Researcher: The target is a DUF427 domain-containing protein from Aurantimonadaceae; this chain may be one domain of it: MTYASPAETRERITIEPSDRPVVVTFHDAVIASTKNSQILNEKGRDPVVYVPMGDVEMAFLEKTPKTTTCPFKGEASYWSISAEGAGAQDAIWAYESPREGVEAIAGHMAFDPRYFRVVVG
The binder is a nanobody, numbered here straight along its chain rather than by an antibody scheme, and it starts as: DVQLVESGGGLVQAGGSLRLSCAASGFTFSDYNMYWGRQAPGKGREWVSGIMWDGDFTAYASSVKGRFTISRDNAKNTLYLQMNNLKPEDTALYYCVKAKDPDDWSGGKFSENDYWGQGTQVTVSS

Here is the predicted structure of the unmutated complex.
């Protein structure tokens, strides 16, 4: 299977570290809080905030069998959330072995804005 | 409803060319990765080529690389496959395939949840 080269990836994706406060909530629960995020910008898409896993309340999360593949970023793994008497299936993802050019999001998670409120200060 | 209508197939001699088209409707075409698949008689479905939603990345099965070119026109909601230097082993029913999930790239394999058209027959005579 053919994936993008690192050069193709750098032309499409930029990742910038951010020290701005980020709070991620699901209903009334704070799921993540960090001042050490990575902001991923991809051509034609809105920016995505990636939060270090160490700053995520993993006890609310359950990893699922779902995976997707991006030719630039690699394979994404998915988690579901259960908190505050509610749940969302496959609503959080991470690239656990990101491809060359996007290494900065290793060890980070992103949150589906349909289910999560992501507030950047 | 998702509709994918392939056209442009036919009978062609080895070494010849064909251009396949797929008219798409029932979804926002420019949001989705698109693929061509094929199925020869008595064989399973084969991934042939893929193109990202914005056209910025393409990939090909090794058996067709250098001979086939995938493209899309998002203004016309149309996917294309230019097939050059056709060989008898390219004989198959060719399918336009839409990814179910906008975020997923098939990676050379199809999901059973992907959407398939009815197909257009390509027959390459020796």
């Amino acid at each position: 299977m053919t994936y993008a080269s690192p050069a193709e990836t750098r032309e499409r994706i930029t990742i910038e570290p951010s020290d701005r406060p980020v709070v991620v909530t699901f209903h009334d629960a704070v799921i993540a809080s960090t001042k050490n995020s990575q902001i991923l910008n991809e051509k034609g898409r809105d920016p995505v905030v990636y939060v270090p896993m160490g700053d995520v309340e993993m006890a609310f999360l359950e990893k699922t069998p779902k995976t997707t593949t991006c030719p630039f970023k690699g394979e994404a793994s998915y988690w579901s959330i259960s908190a505050e008497g509610a749940g969302a299936q496959d609503a959080i993802w991470a690239y656990e072995s990101p491809r060359e050019g996007v290494e900065a999001i290793a060890g980070h998670m992103a949150f589906d804005p349909r289910y999560f409120r992501v507030v950047v200060g | 409803d998702v509709q994918l209508v392939e056209s442009g197939g036919g009978l062609v001699q080895a070494g010849g060319s064909l251009r396949l088209s797929c008219a798409a409707s029932g979804f926002t075409f420019s949001d989705y990765n698109m693929y061509w698949g094929r199925q020869a008689p008595g064989k399973g479905r084969e991934w042939v080529s893929g193109i990202m939603w914005d056209g910025d990345f393409t990939a090909y099965a090794s058996s067709v690389k250098g001979r086939f070119t995938i493209s899309r026109d998002n203004a016309k909601n149309t996917l294309y496959l230019q097939m050059n230097n056709l060989k008898p082993e390219d004989t198959a029913l060719y399918y336009c395939v839409k990814a179910k999930d906008p975020d997923d790239w098939s990676g050379g394999k199809f999901s059973e949840n992907d959407y398939w058209g009815q197909g257009t027959q390509v027959t390459v005579s020796s």
How does this starting design sit on the target?

Modeller: It uses two loops, CDR2 and CDR3. In CDR2, the binder's Met52 and Phe57 rest against the target's Pro71 and Phe72. Phe57 also covers Thr2, Tyr3 and Ala4 near the target's N-terminus, where Ala59 touches Thr2. Trp53 lies over Gly44 and Arg45. Asp54 and Asp56 form salt bridges with Arg12, and Asp56 forms another with Lys43.

In CDR3, Asp101 pairs with the target's Lys66 and Asp103 with Arg45. The Asp104 side chain hydrogen-bonds to the backbone of Thr69 and sits against Thr68. Trp105 shares a backbone-to-backbone hydrogen bond with Thr69 and leans on Pro71. All of this, like every effect we discuss, is a structural model's prediction: likely, perhaps, but not verified by experiment.

Researcher: Start with Met52 in CDR2, beside the target's Arg12, Pro71 and Phe72. Does the M52I mutant bind more tightly than the template?

Modeller: Yes, more tightly, by prediction, so M52I joins the template. The contacts don't explain the gain. Met52 touches Arg12, Pro71 and Phe72, whereas Ile52 keeps only Phe72, and the neighbouring Phe57 loses its contact with Thr2.

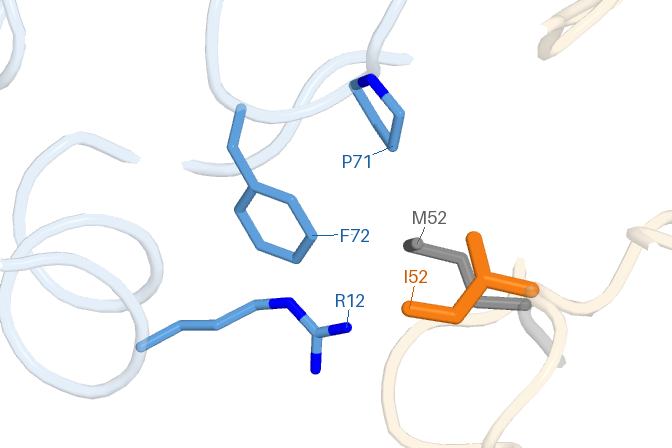
Close-up of M52I, with the old side chain in gray, the new one in orange and the target's Arg12, Pro71 and Phe72 in blue. Each close-up shows one of several predicted models, with close polar atoms joined by dashes; the discussion ignores those that don't recur across predictions.

Researcher: Next is Gly108, late in CDR3 and just within reach of the target's Thr2. Is it true that G108E would leave binding unaffected?

Modeller: Yes, essentially unaffected, according to the model, and the template stays as it is. Gly108 has no side chain to offer and makes only marginal contact with Thr2. Glu108 does gain a hydrogen bond to Thr2, but that brings no predicted benefit. Perhaps the new bond is offset by the cost of holding a flexible, charged side chain in place.

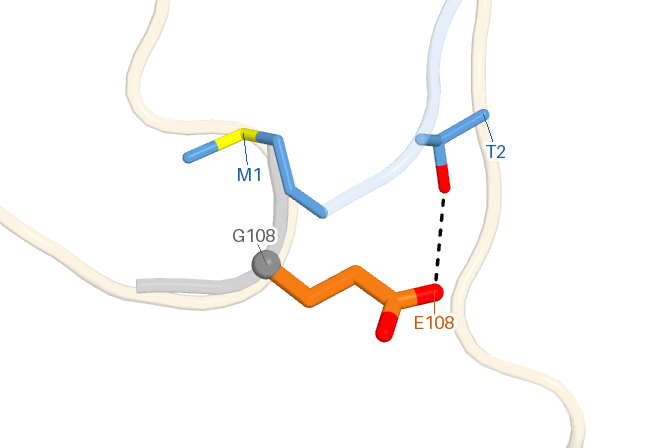
Close-up of G108E, with the target's Met1 and Thr2.

Researcher: Asp103 in CDR3 pairs with the target's Arg45. Should D103E go into the affinity-maturation round?

Modeller: Optional; predicted binding is about the same, so the template doesn't change. Asp103 and Glu103 both form the salt bridge with Arg45. The swap keeps the negative charge and only lengthens the side chain, which probably explains why so little changes.

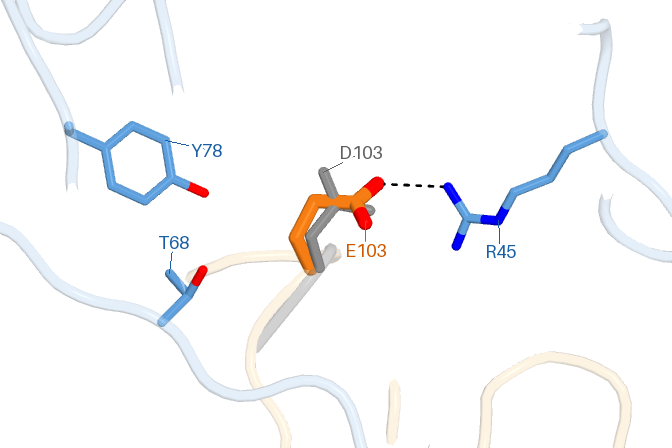
Close-up of D103E, with the target's Arg45, Thr68 and Tyr78.

Researcher: I'm planning to introduce W53R, in CDR2 over the target's Gly44 and Arg45. What happens to binding?

Modeller: Binding stays put, as far as the model can tell, and the template keeps Trp53. The tryptophan rests on Gly44 and Arg45; the arginine instead brings a second positive charge close to Arg45, which should be unfavourable. Elsewhere, the binder's Trp47 and Phe57 gain contact with Thr2, and Trp105 with Thr69. Those gains may make up for the loss.

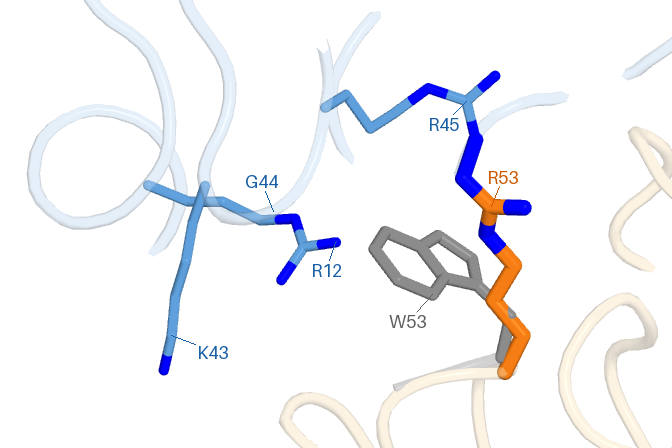
Close-up of W53R, with the target's Arg12, Lys43, Gly44 and Arg45.

Researcher: Now Asp104 in CDR3, which faces the target's Thr68 and Thr69. Does D104F favour binding or disfavour it?

Modeller: It disfavours it, the model predicts, so Asp104 stays. Phe104 still sits against Thr68, and Trp105 picks up a contact with Cys70. What disappears is the side-chain hydrogen bond to the backbone of Thr69. Phenylalanine's nonpolar side chain can't replace that bond, which is a likely reason for the decline.

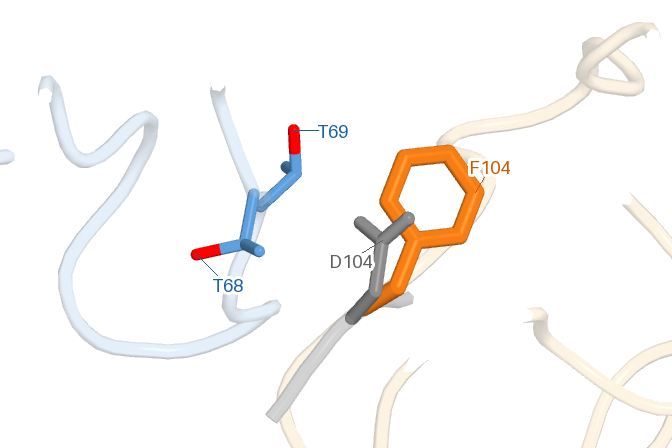
Close-up of D104F, with the target's Thr68 and Thr69.

Researcher: Pro102 is in CDR3, at the edge of the interface near the target's Arg45. Does the P102V mutant bind more tightly than the template?

Modeller: No, just as tightly, on the model's estimate, and the template is unchanged. Pro102 only grazes Arg45, and Val102 has no lasting contact with the target. With so little at stake in either case, a flat result is unsurprising.

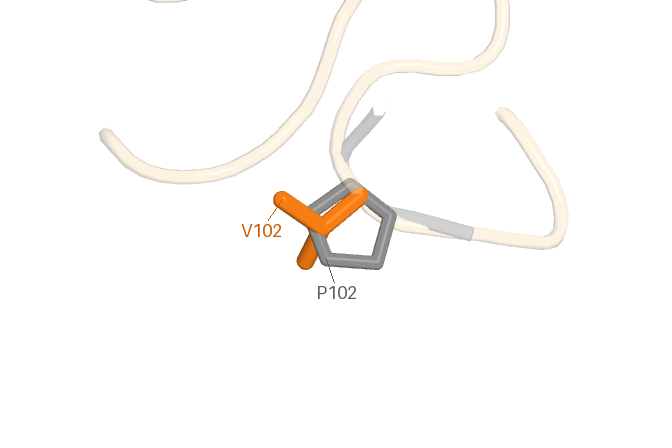
Close-up of P102V, where no target residue is close enough to be drawn.

Researcher: Phe57 in CDR2 lies against the target's Tyr3, Ala4, Glu8, Pro71 and Phe72 in the current template. Is it true that F57K would leave binding unaffected?

Modeller: No, binding would drop, and the predicted loss is large. The template keeps Phe57. With Lys57, the model can no longer place the binder reliably, so there are no new contacts to interpret. The likely problem is that lysine puts a charge where an aromatic ring had been covering a largely nonpolar patch.

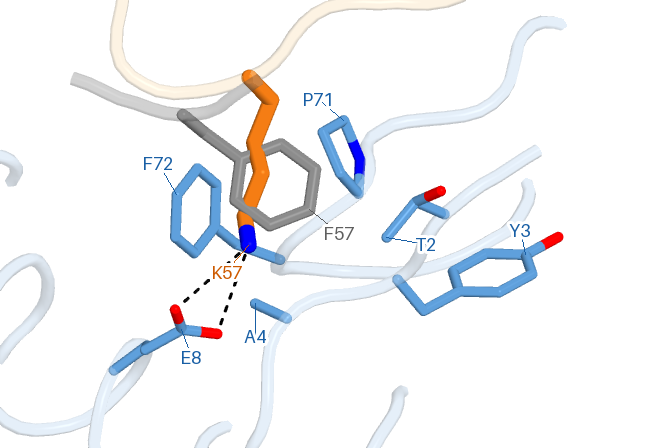
Close-up of F57K, with the target's Thr2, Tyr3, Ala4, Glu8, Pro71 and Phe72.

Researcher: Trp105 in CDR3 now has a side-chain hydrogen bond to the backbone of the target's Thr2, besides its contacts with Thr69 and Pro71. Should W105F go into the affinity-maturation round?

Modeller: Optional; binding is predicted to be unaffected, and the template retains Trp105. Phe105 keeps the backbone pairing with Thr69 and the contact with Pro71, but loses the bond to Thr2. Phe57 gains contact with Thr2, which may compensate.

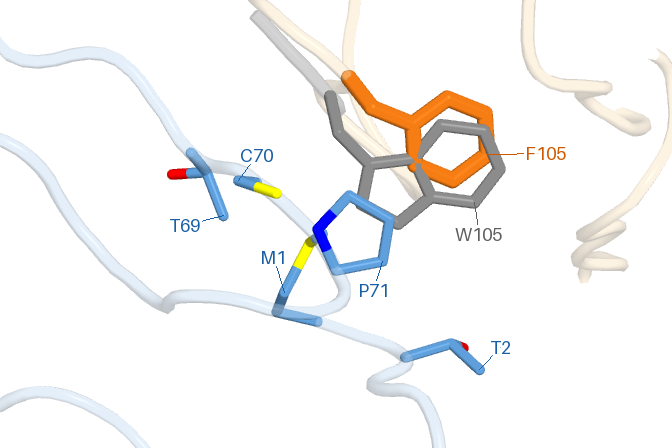
Close-up of W105F, with the target's Met1, Thr2, Thr69, Cys70 and Pro71.

Researcher: I'm planning to introduce G107T, in CDR3 near the target's Met1 and Thr2. What happens to binding?

Modeller: Binding increases, the model predicts, so G107T is carried forward alongside M52I. Gly107 only brushes Met1 and Thr2. Thr107 settles against Thr2, and its side chain hydrogen-bonds to that residue's backbone; Phe57 touches Thr2 as well. A small side chain that can both pack and hydrogen-bond probably suits this spot.

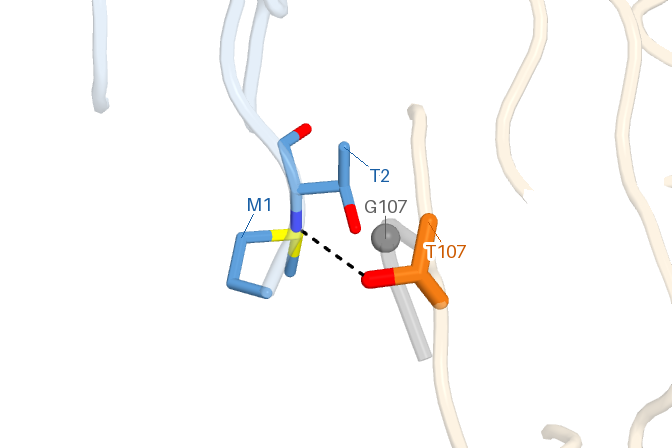
Close-up of G107T, with the target's Met1 and Thr2.

Researcher: Next door is Ser106, at the fringe of the target's Met1. Does S106K favour binding or disfavour it?

Modeller: It strongly disfavours it, by prediction, and Ser106 stays. Lys106 finds no stable partner on the target, the whole binder shifts, and Thr107 loses its hydrogen bond to the Thr2 backbone. A long, charged side chain may simply be hard to accommodate here.

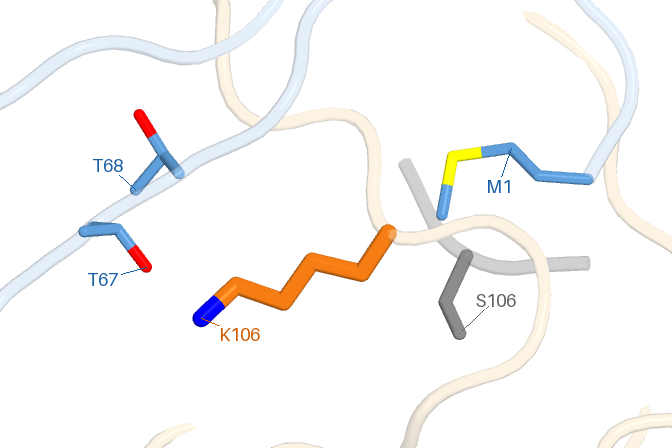
Close-up of S106K, with the target's Met1, Thr67 and Thr68.

Researcher: Consider W105F in the present template, which has Thr107. Does this mutant bind more tightly than the template?

Modeller: Yes, more tightly, according to the model. W105F therefore joins M52I and G107T in the template. The direct changes match those seen when position 107 was glycine: the contacts with Thr69 and Pro71 remain, and the side-chain bond to the Thr2 backbone goes. Now, however, Thr107 also bonds to that backbone, so losing the tryptophan's bond may matter less.

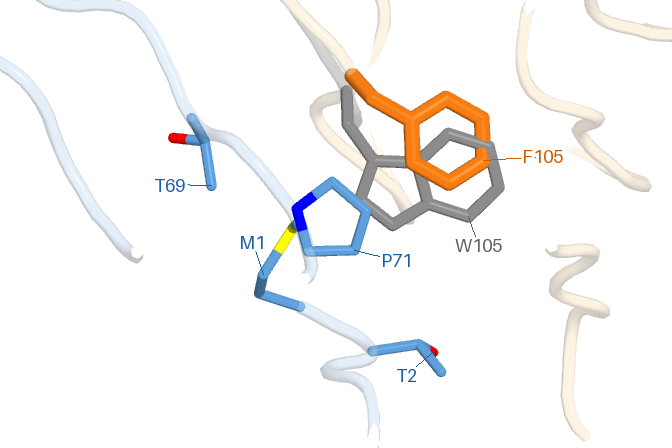
Close-up of W105F in the template carrying Thr107, with the target's Met1, Thr2, Thr69 and Pro71.

Researcher: Back to Asp104, beside Thr68 and Thr69 of the target. Is it true that D104L would leave binding unaffected?

Modeller: No, binding would drop sharply, the model suggests, so Asp104 remains. The model finds no dependable placement for the leucine mutant. Like phenylalanine, leucine can't supply the side-chain hydrogen bond that Asp104 makes to the Thr69 backbone, a plausible cause in both cases.

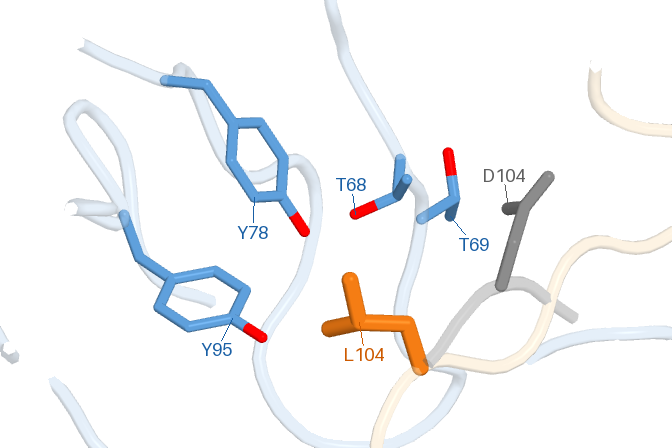
Close-up of D104L, with the target's Thr68, Thr69, Tyr78 and Tyr95.

Researcher: Thr107 now touches the target's Met1 and Thr2 and bonds to the Thr2 backbone. Should T107Y go into the affinity-maturation round?

Modeller: No; it seems to undermine binding badly, at least in the model, and the template keeps Thr107. Tyr107 still rests on Met1 and Thr2, but the hydrogen bond to the Thr2 backbone is gone. The much bulkier side chain probably fits less well.

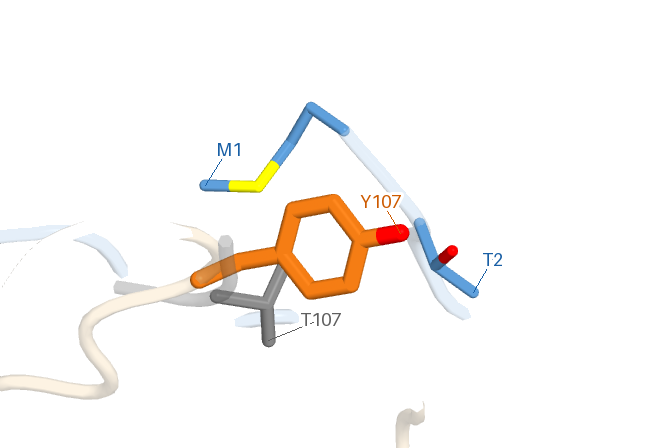
Close-up of T107Y, with the target's Met1 and Thr2.

Researcher: I'm planning to introduce A59K, in CDR2 against the target's Thr2. What happens to binding?

Modeller: Binding decreases greatly, by prediction, so Ala59 stays. Lys59 gains a hydrogen bond to the Met1 backbone but gives up the contact with Thr2. Thr107 is disturbed too: it leaves Met1 and exchanges its bond to the Thr2 backbone for one to Thr2 itself. Lysine's size and charge may be what upsets this small, shared site.

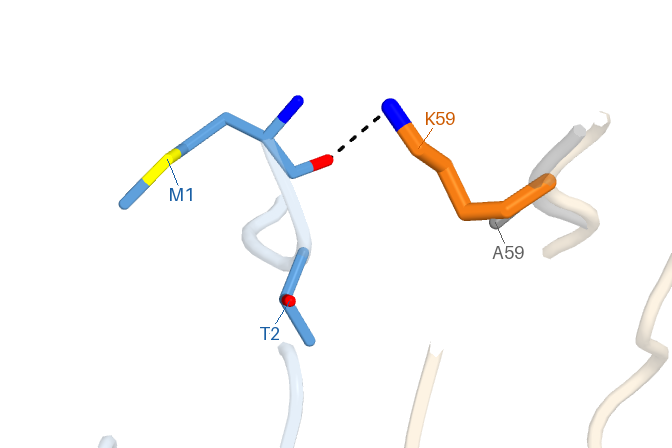
Close-up of A59K, with the target's Met1 and Thr2.

Researcher: Phe105 holds the centre of CDR3 against the target's Thr69 and Pro71. Does F105N favour binding or disfavour it?

Modeller: It disfavours it heavily, on the model's account, and Phe105 stays. Asn105 only skims Thr69, Cys70 and Pro71, without the backbone pairing. Asp104 loses its bond to the Thr69 backbone, and Thr107 its contact with Met1. New interactions appear, including a backbone hydrogen bond from Asp31 to Arg45 and a salt bridge from Asp101 to Arg114, but Lys100 also comes near the like-charged Lys66. Losing the aromatic ring probably weakens the anchor.

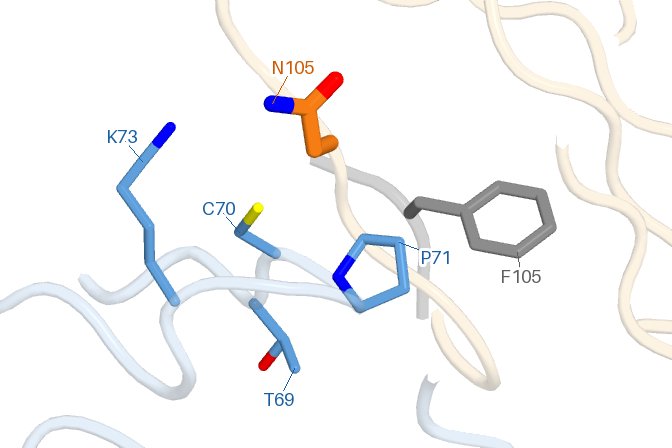
Close-up of F105N, with the target's Thr69, Cys70, Pro71 and Lys73.

Researcher: What about an uncharged polar residue at Phe57, over the target's Thr2, Tyr3, Ala4, Pro71 and Phe72? Does the F57Q mutant bind more tightly than the template?

Modeller: No, far less tightly, the model predicts, so Phe57 is kept. As with lysine, the binder has no trustworthy placement. Glutamine carries no charge, so charge alone can't account for both results; the shared loss of a nonpolar aromatic ring might.

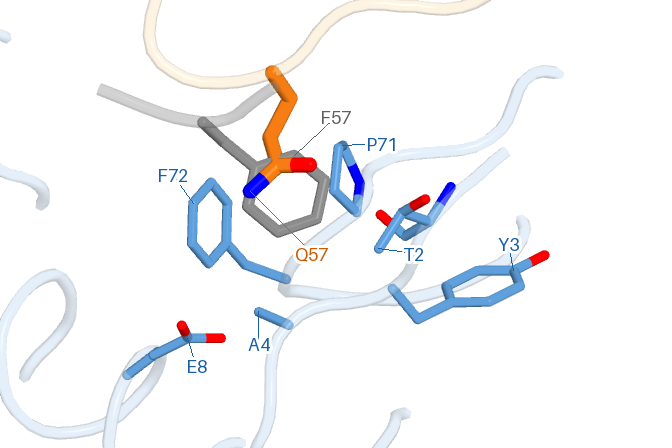
Close-up of F57Q, with the target's Thr2, Tyr3, Ala4, Glu8, Pro71 and Phe72.

Researcher: And a nonpolar residue without a ring at Phe105, by Thr69 and Pro71? Is it true that F105L would leave binding unaffected?

Modeller: No, binding would drop a long way in the model's view, and the template keeps Phe105. Leu105 retains both the backbone pairing with Thr69 and the contact with Pro71, so the listed contacts don't reveal the problem. Since tryptophan and phenylalanine both serve here, an aromatic ring may be what matters.

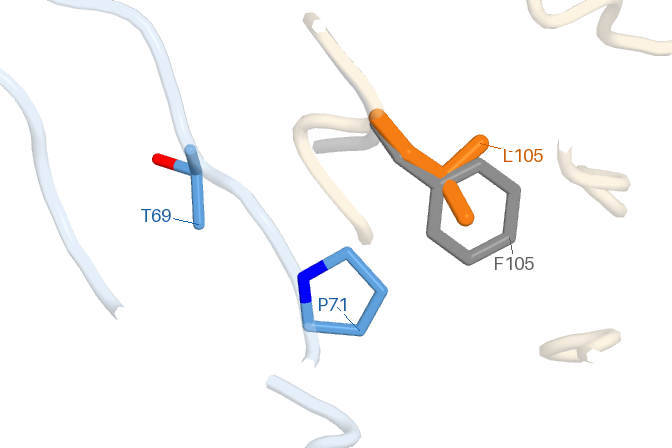
Close-up of F105L, with the target's Thr69 and Pro71.

Researcher: Thr107 could also become another small polar residue facing Met1 and Thr2. Should T107N go into the affinity-maturation round?

Modeller: No; it seems to undermine binding, by the model's estimate, though less severely than T107Y. Thr107 stays. Asn107 touches Met1 and Thr2 and bonds to the Thr2 backbone just as threonine does, so the contacts leave this loss unexplained.

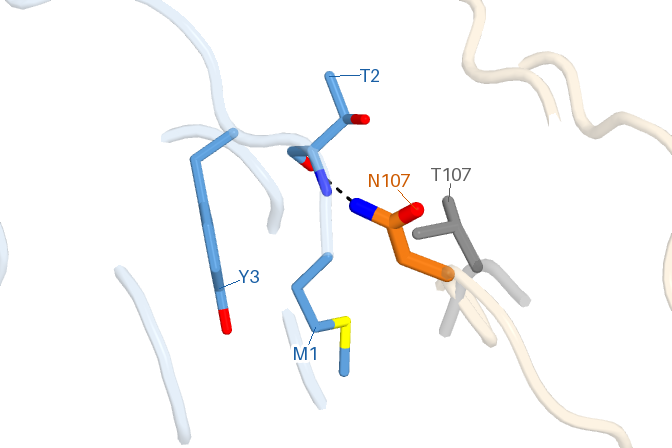
Close-up of T107N, with the target's Met1, Thr2 and Tyr3.

Researcher: Which design is the overall best, then?

Modeller: The template as it now stands, with M52I, G107T and W105F. It is predicted to bind far better than the starting design, and the model is confident of its interface.
The final sequence is: DVQLVESGGGLVQAGGSLRLSCAASGFTFSDYNMYWGRQAPGKGREWVSGIIWDGDFTAYASSVKGRFTISRDNAKNTLYLQMNNLKPEDTALYYCVKAKDPDDFSTGKFSENDYWGQGTQVTVSS

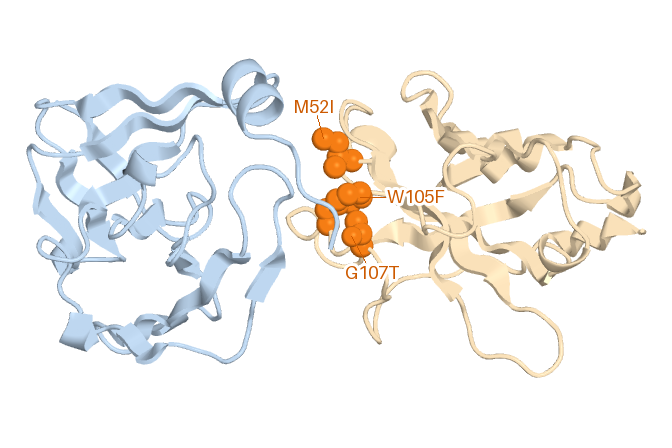
The whole final complex, with the target in pale blue, the binder in pale orange and the side chains that differ from the start as orange spheres.

Researcher: What does this target want from a binder?

Modeller: The predictions favour aromatic rings at two places. Phe57 covers the patch from Thr2 to Ala4 and across Pro71 and Phe72; lysine and glutamine both fail there. Position 105, against Thr69 and Pro71, accepts tryptophan or phenylalanine but not asparagine or leucine. Phenylalanine's advantage appears only once Thr107 is present, so that lesson depends on context.

Near the target's N-terminus, they favour small, well-fitted side chains: Thr107 over glycine, asparagine or tyrosine, and Ala59 and Ser106 over lysine, the only alternative tried at either. At 104, keep aspartate for its bond to the Thr69 backbone, since phenylalanine and leucine both lose ground. At 52, isoleucine beats methionine, for reasons the contacts don't show.

Acidic residues suit the target's basic side chains. Asp103 or Glu103 can pair with Arg45, while Asp54, Asp56 and Asp101 face Arg12, Lys43 and Lys66. Those last three are never varied, so their importance is inferred from contacts alone. Positions 53, 102 and 108 tolerate the single swap tried at each, which makes them less pressing places to look for gains. Above all, avoid putting lysine into the snug contacts around Thr2, or trading away the rings at 57 and 105.